User: How can an antibody grip a surface where greasy side chains lie among polar amides and glycines? That is the problem at this site on a GATA-type domain-containing protein from Cyanobacteriota.

The target sequence: MLVILQNEQLLSTEKVCNGCLMANHGGTPRWQKGKLGCGQCLGKSGQNQPMIYQCQMGFHLVNIE

The starting Fv, with heavy (HC) and light (LC) chains: VH: QVQLVQSGAEVKKPGSSVKVSCKASGGTLGRNKVSWVRQAPGQGLEWMGWIAPAAGITNYAQKFQGRVIITADESSNTAYMELNSLKSEDTAVYYCAKHELLYDPDNPDSFVVAPAIWGQGTMVTVSS VL: DIVLTQTPLSLPVSLGDQASISCRSSQSLLNIIGKDLFHWYLQKPGQSPKLLIYKVSNRFSGVPDRFSGSGSGTDFTLKISRVEAEDLGVYFCSQESIYDTYTFGAGTKLELK

Expert: It has to cover nonpolar surface while finding partners for the polar groups it buries. All structures and outcomes here are computed, not measured. Numbering is sequential along each chain, and binder residues are marked HC or LC.

User: The starting design has no reliable pose, so its CDR-L3 aspartate has no known contacts. What does LC D100->Q do?

Expert: It is predicted to be highly advantageous, and this design becomes the current lead. The glutamine hydrogen-bonds to the backbone of target L5 and rests against F59 and H60. A longer, neutral amide probably suits this spot because it can donate a hydrogen bond and is easier to bury than a carboxylate.

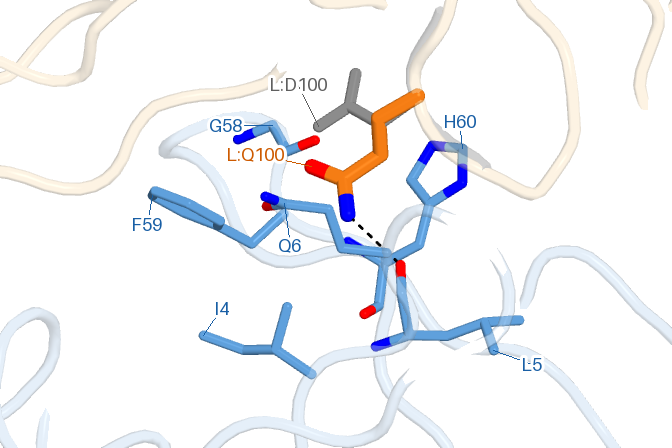
LC D100->Q near target L5, F59 and H60, with the old side chain gray, the new one orange and target residues blue. These views use one predicted model apiece and draw its polar contacts as dashes; the text counts only contacts that most of the models share.

User: Its neighbor lies against target L5, N7 and E8. What about LC Y99->K?

Expert: The change is computed to be strongly unfavorable, leaving no dependable pose. Lysine might seem a partner for E8, but a flexible, charged chain is probably a poor substitute for the ring's broad surface.

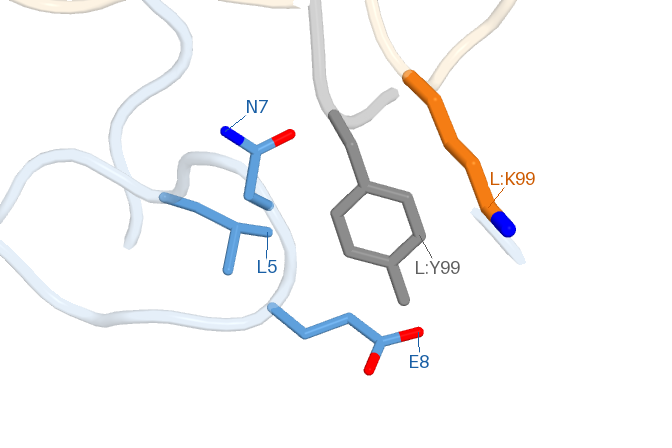
LC Y99->K with target L5, N7 and E8.

User: Next is HC R31->K + HC F111->Y + LC K35->Y. The arginine bonds to target V16's backbone and touches M57. The CDR-H3 phenylalanine covers G39, Q40 and Q54 through Q56, and the lysine has no lasting contact.

Expert: Together they are predicted to be very damaging. HC K31 keeps M57 but loses the hydrogen bond. HC Y111 bonds to Q54's backbone but no longer packs against G39 or C55, while LC Y35 reaches L42. Either heavy-chain loss could be responsible.

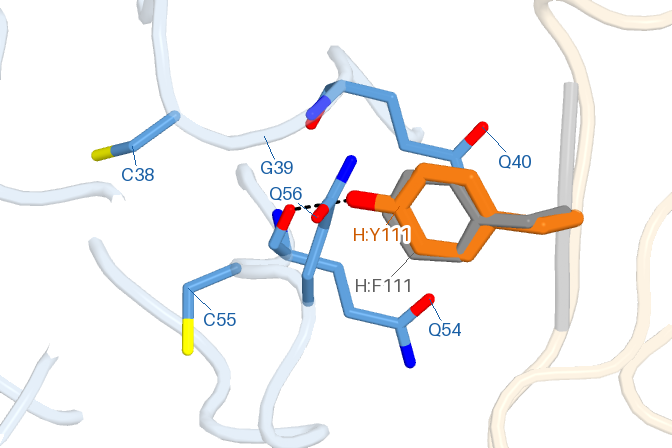
HC F111->Y with target G39, Q40, Q54, C55 and Q56.

User: And LC I33->L, where the CDR-L1 isoleucine sits on target L42, G43 and K44?

Expert: This is predicted to be deleterious. Leucine contacts C41 and L42 instead, LC L37 picks up L42, and LC I98 leaves S45. Moving the side chain's branch point seems to shift how the light chain sits.

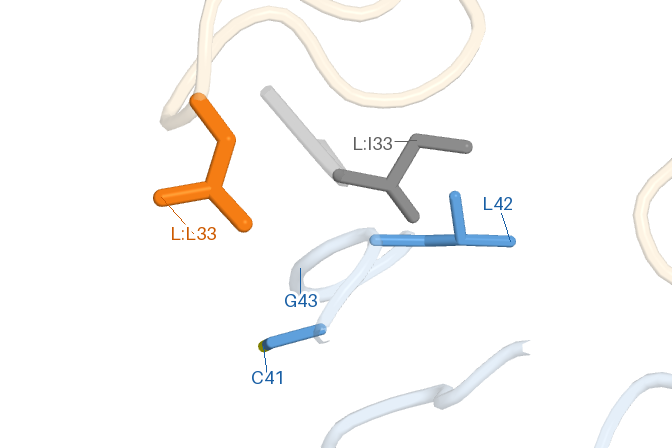
LC I33->L with target C41, L42 and G43, the old binder superimposed on the new pose.

User: Consider HC V113->Q + LC I32->A + LC Y99->T. The valine touches target M57 and G58, the isoleucine K44 and S45, and the tyrosine L5, N7 and E8.

Expert: The combination is computed to be highly unfavorable, and no clear pose emerges. Each mutation shrinks a packing side chain or makes it polar, which may explain the result, though their shares cannot be separated.

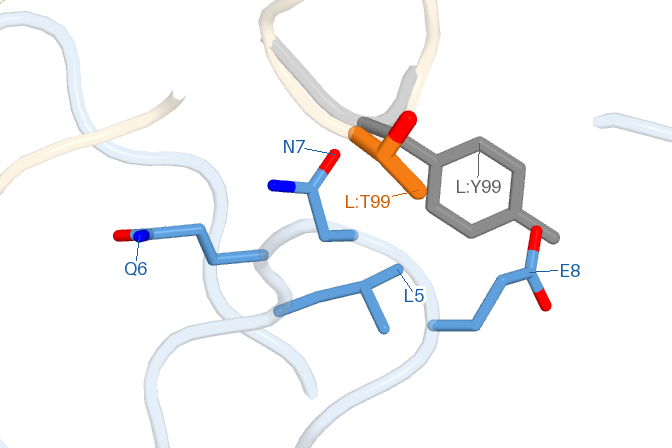
LC Y99->T with target L5, Q6, N7 and E8.

User: In CDR-H1, HC K33 bonds to target G58's backbone and leans on F59. How does HC K33->Q fare?

Expert: It is predicted to be tolerated, with no clear gain, so the current lead stands. Glutamine bonds to the backbone of M57 and G58, and HC N32 to that of Q56 and M57, while HC R31 loses its bond to V16. Donating a hydrogen bond may matter more here than carrying a charge.

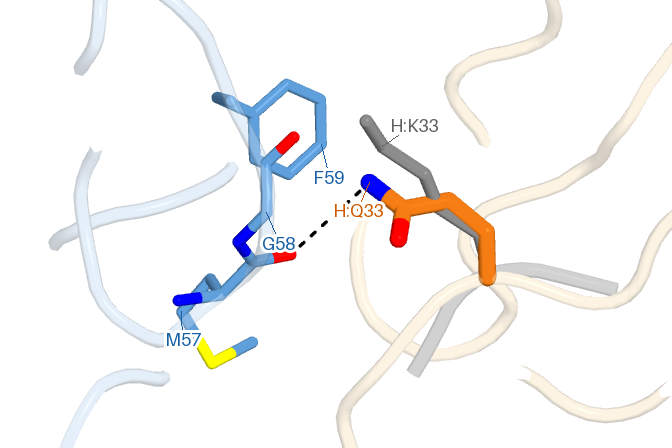
HC K33->Q with target M57, G58 and F59.

User: What about HC L29->F + LC F60->L? Neither old residue stays in touch with the target.

Expert: The pair is predicted to be beneficial and is carried forward. The new residues make no steady contact either, but HC R31 now meets target C20 and LC I98 meets L5. An indirect effect on loop shape is possible, but the contacts leave the cause open.

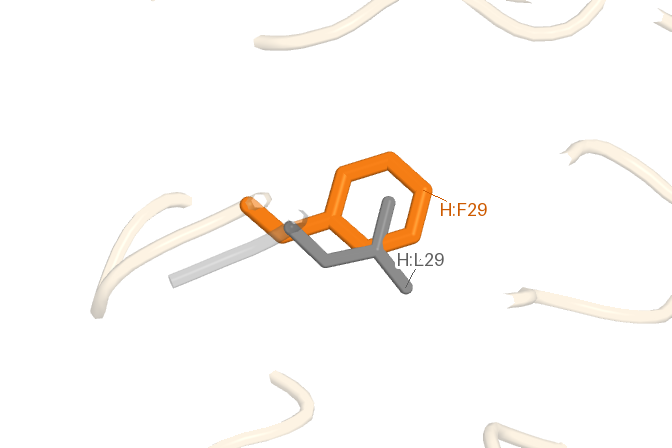
HC L29->F, with no target residue near enough to be drawn.

User: The leucine in HC L101->F rests on target Q56. What happens?

Expert: The effect is predicted to be neutral, and leucine stays. The ring also rests on Q56, so the extra bulk apparently finds nothing more to cover.

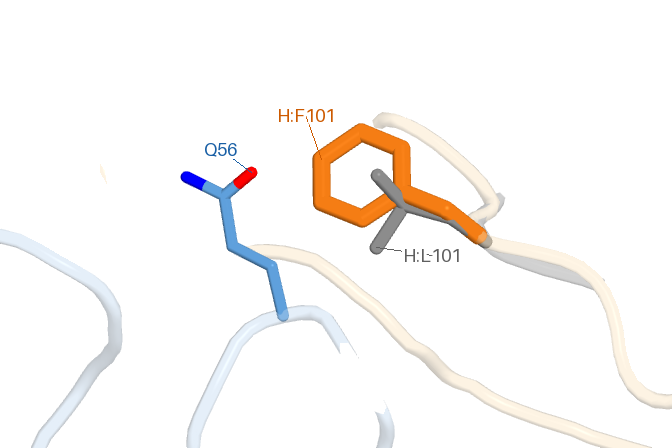
HC L101->F with target Q56.

User: And HC A52->Y, in CDR-H2, where alanine touches target F59?

Expert: That mutation is predicted to be severely damaging. Tyrosine contacts V16 and F59, and LC I33 reaches target I52. However, HC R31 loses a bond to N18's backbone, HC A55 leaves V16, and HC F111 leaves G39. In this setting the ring may displace existing contacts.

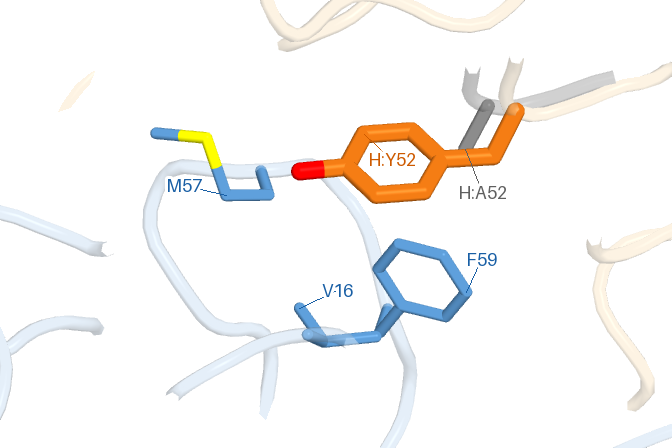
HC A52->Y with target V16, M57 and F59.

User: In HC Y103->N + LC L37->T, the tyrosine only grazes target Q56, and the leucine brushes L42 and Q54. What is the outcome?

Expert: It is computed to be unfavorable. Neither replacement keeps a steady contact, and LC Y99 loses Q6. The larger residues may support the binding loops, since their direct contacts seem too slight to explain this.

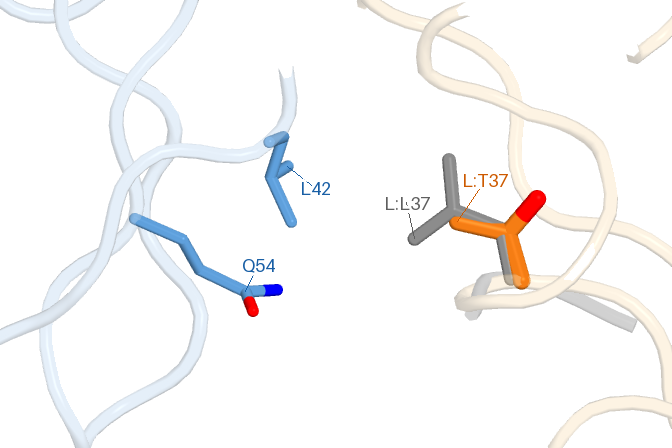
LC L37->T with target L42 and Q54.

User: Now take HC N32->R + HC A52->Y + HC P105->Y. The alanine touches target F59, and the other two have no persistent contact.

Expert: This design is predicted to be advantageous and becomes the current lead. HC R32 bonds to Q56's backbone, HC Y52 spans V16, M57 and F59, and HC Y105 makes no steady contact. HC R31 gives up M57, and HC A55 gives up V16. Since the same tyrosine at HC 52 does poorly alone, its effect appears to depend on one or both companions.

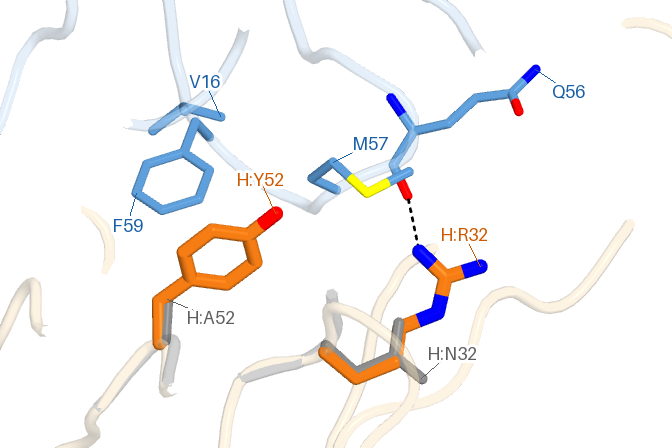
HC A52->Y + HC N32->R with target V16, Q56, M57 and F59.

User: What does HC K33->E do to the lysine that bonds to target G58's backbone and touches F59?

Expert: It is predicted to be strongly deleterious. Glutamate only skims M57, G58 and F59. LC D36 loses L42 as LC K35 gains it, and LC I98 loses L5. Unlike lysine or glutamine, a carboxylate cannot donate to a backbone carbonyl, which likely accounts for the difference.

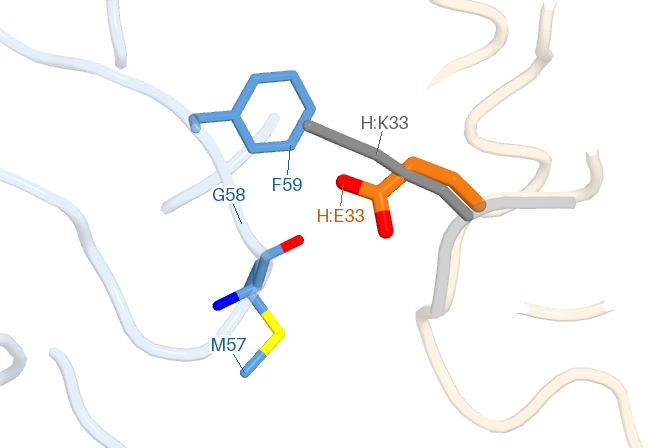
HC K33->E with target M57, G58 and F59.

User: Then comes HC N59->V + LC Y99->H. The asparagine touches target Q6 and bonds to N7, and the tyrosine runs along L5 through E8.

Expert: The two are predicted to be damaging. Valine keeps Q6 but loses the N7 bond. Histidine touches L5 and E8 and bonds to E8's backbone, yet leaves Q6 and N7. HC W50 and HC T58 also let go of Q6, suggesting that either mutation, or both, loosens this whole stretch.

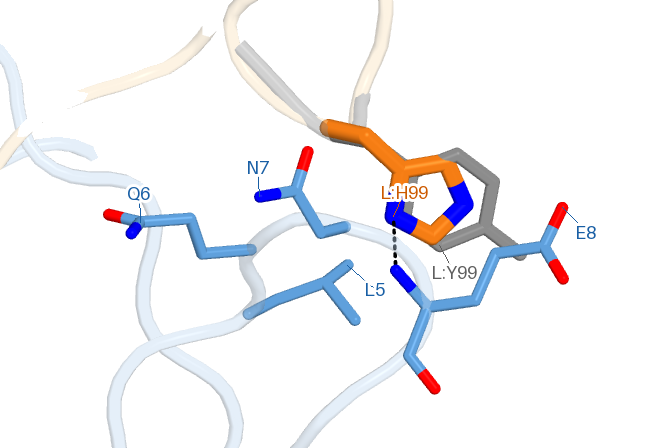
LC Y99->H with target L5, Q6, N7 and E8.

User: In the current lead, LC I32 just brushes target L42. How about LC I32->V?

Expert: The swap is predicted to be neutral and is not kept. Valine brushes L42 too, while HC R31 gains G19 and LC Y99 loses Q6. The missing carbon probably contributes little at this edge.

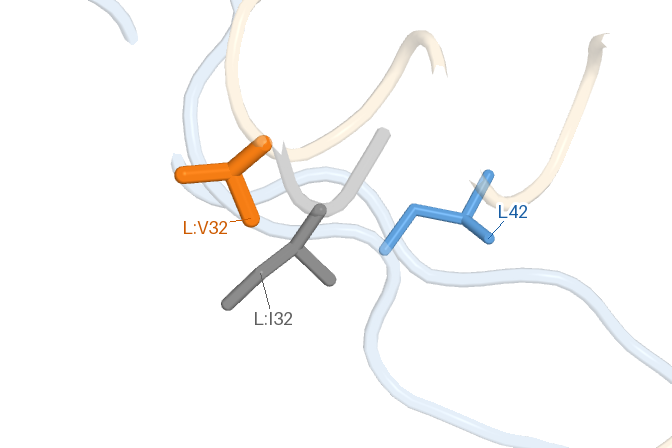
LC I32->V with target L42.

User: And HC V113->T, where valine rests on target G58?

Expert: Threonine is predicted to be tolerated, without displacing the current lead. It keeps G58, presumably because its shape resembles valine's, although LC D36 loses L42 and LC I98 loses L5.

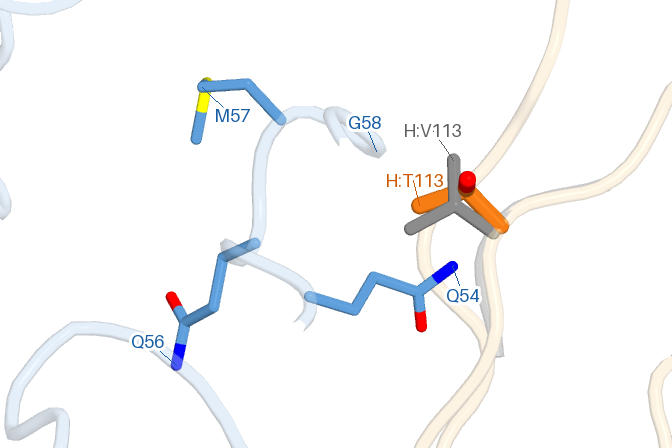
HC V113->T with target Q54, Q56, M57 and G58.

User: What of HC F111->L + LC Y99->E? The phenylalanine covers target G39, Q40 and Q54 through Q56, and the tyrosine L5 through E8.

Expert: This pair is computed to be very unfavorable. Leucine retains only Q40, including the main-chain hydrogen bond. Glutamate touches L5, N7 and E8 and bonds to E8's backbone, but brings two negative charges together. New contacts from HC V113 to Q56 and LC K55 to Q40 do not compensate. Lost aromatic coverage and repulsion are both plausible causes.

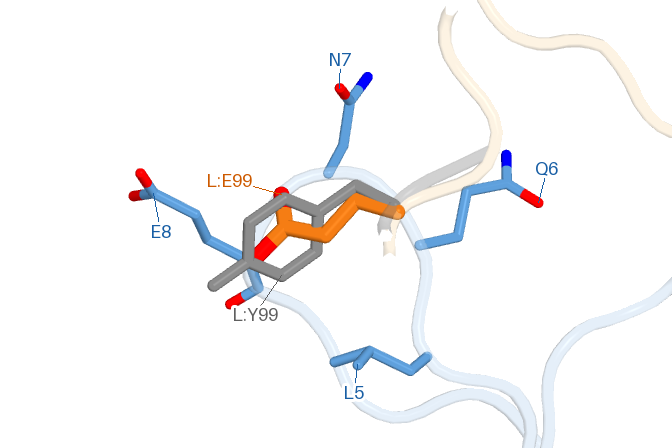
LC Y99->E with target L5, Q6, N7 and E8.

User: Which design is best overall?

Expert: It carries LC D100->Q + HC L29->F + LC F60->L + HC N32->R + HC A52->Y + HC P105->Y. It has a well-defined modelled interface and is predicted to be highly advantageous relative to the start.

Its sequence: VH: QVQLVQSGAEVKKPGSSVKVSCKASGGTFGRRKVSWVRQAPGQGLEWMGWIYPAAGITNYAQKFQGRVIITADESSNTAYMELNSLKSEDTAVYYCAKHELLYDYDNPDSFVVAPAIWGQGTMVTVSS VL: DIVLTQTPLSLPVSLGDQASISCRSSQSLLNIIGKDLFHWYLQKPGQSPKLLIYKVSNRLSGVPDRFSGSGSGTDFTLKISRVEAEDLGVYFCSQESIYQTYTFGAGTKLELK

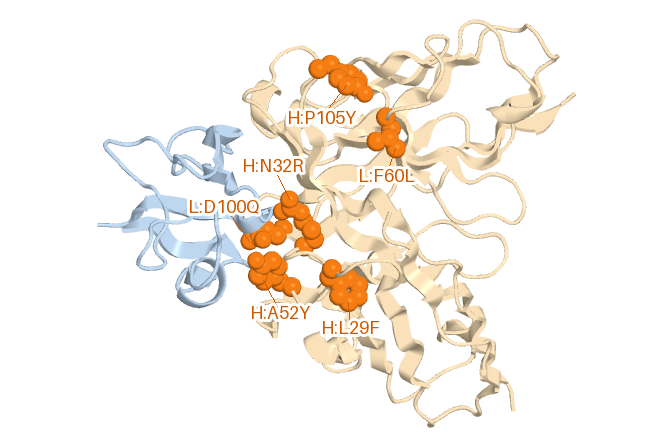
The final complex, with the target pale blue, the binder pale orange and side chains that differ from the start as orange spheres.

User: What does this target want from a binder?

Expert: The predictions favor hydrogen bonds to its backbone, surrounded by close packing. LC 100 suits a neutral amide reaching target L5, and HC 33 a donor such as lysine or glutamine for G58. Arginines at HC 31 and HC 32 engage V16, N18 and Q56, while HC N59 bonds to N7.

For packing, they favor tyrosine at LC 99 along target L5 through E8, isoleucine at LC 33 on L42 through K44, and phenylalanine at HC 111 across G39, Q40 and Q54 through Q56, though that last position only changes alongside others. HC W50 and HC Y52 lie against F59, with the tyrosine favored only together with HC R32 and HC Y105. Conservative changes pass at HC 101, HC 113 and LC 32.

The predictions argue against acidic residues at HC 33 or LC 100, replacing LC Y99, and adding bulk at HC 52 on its own.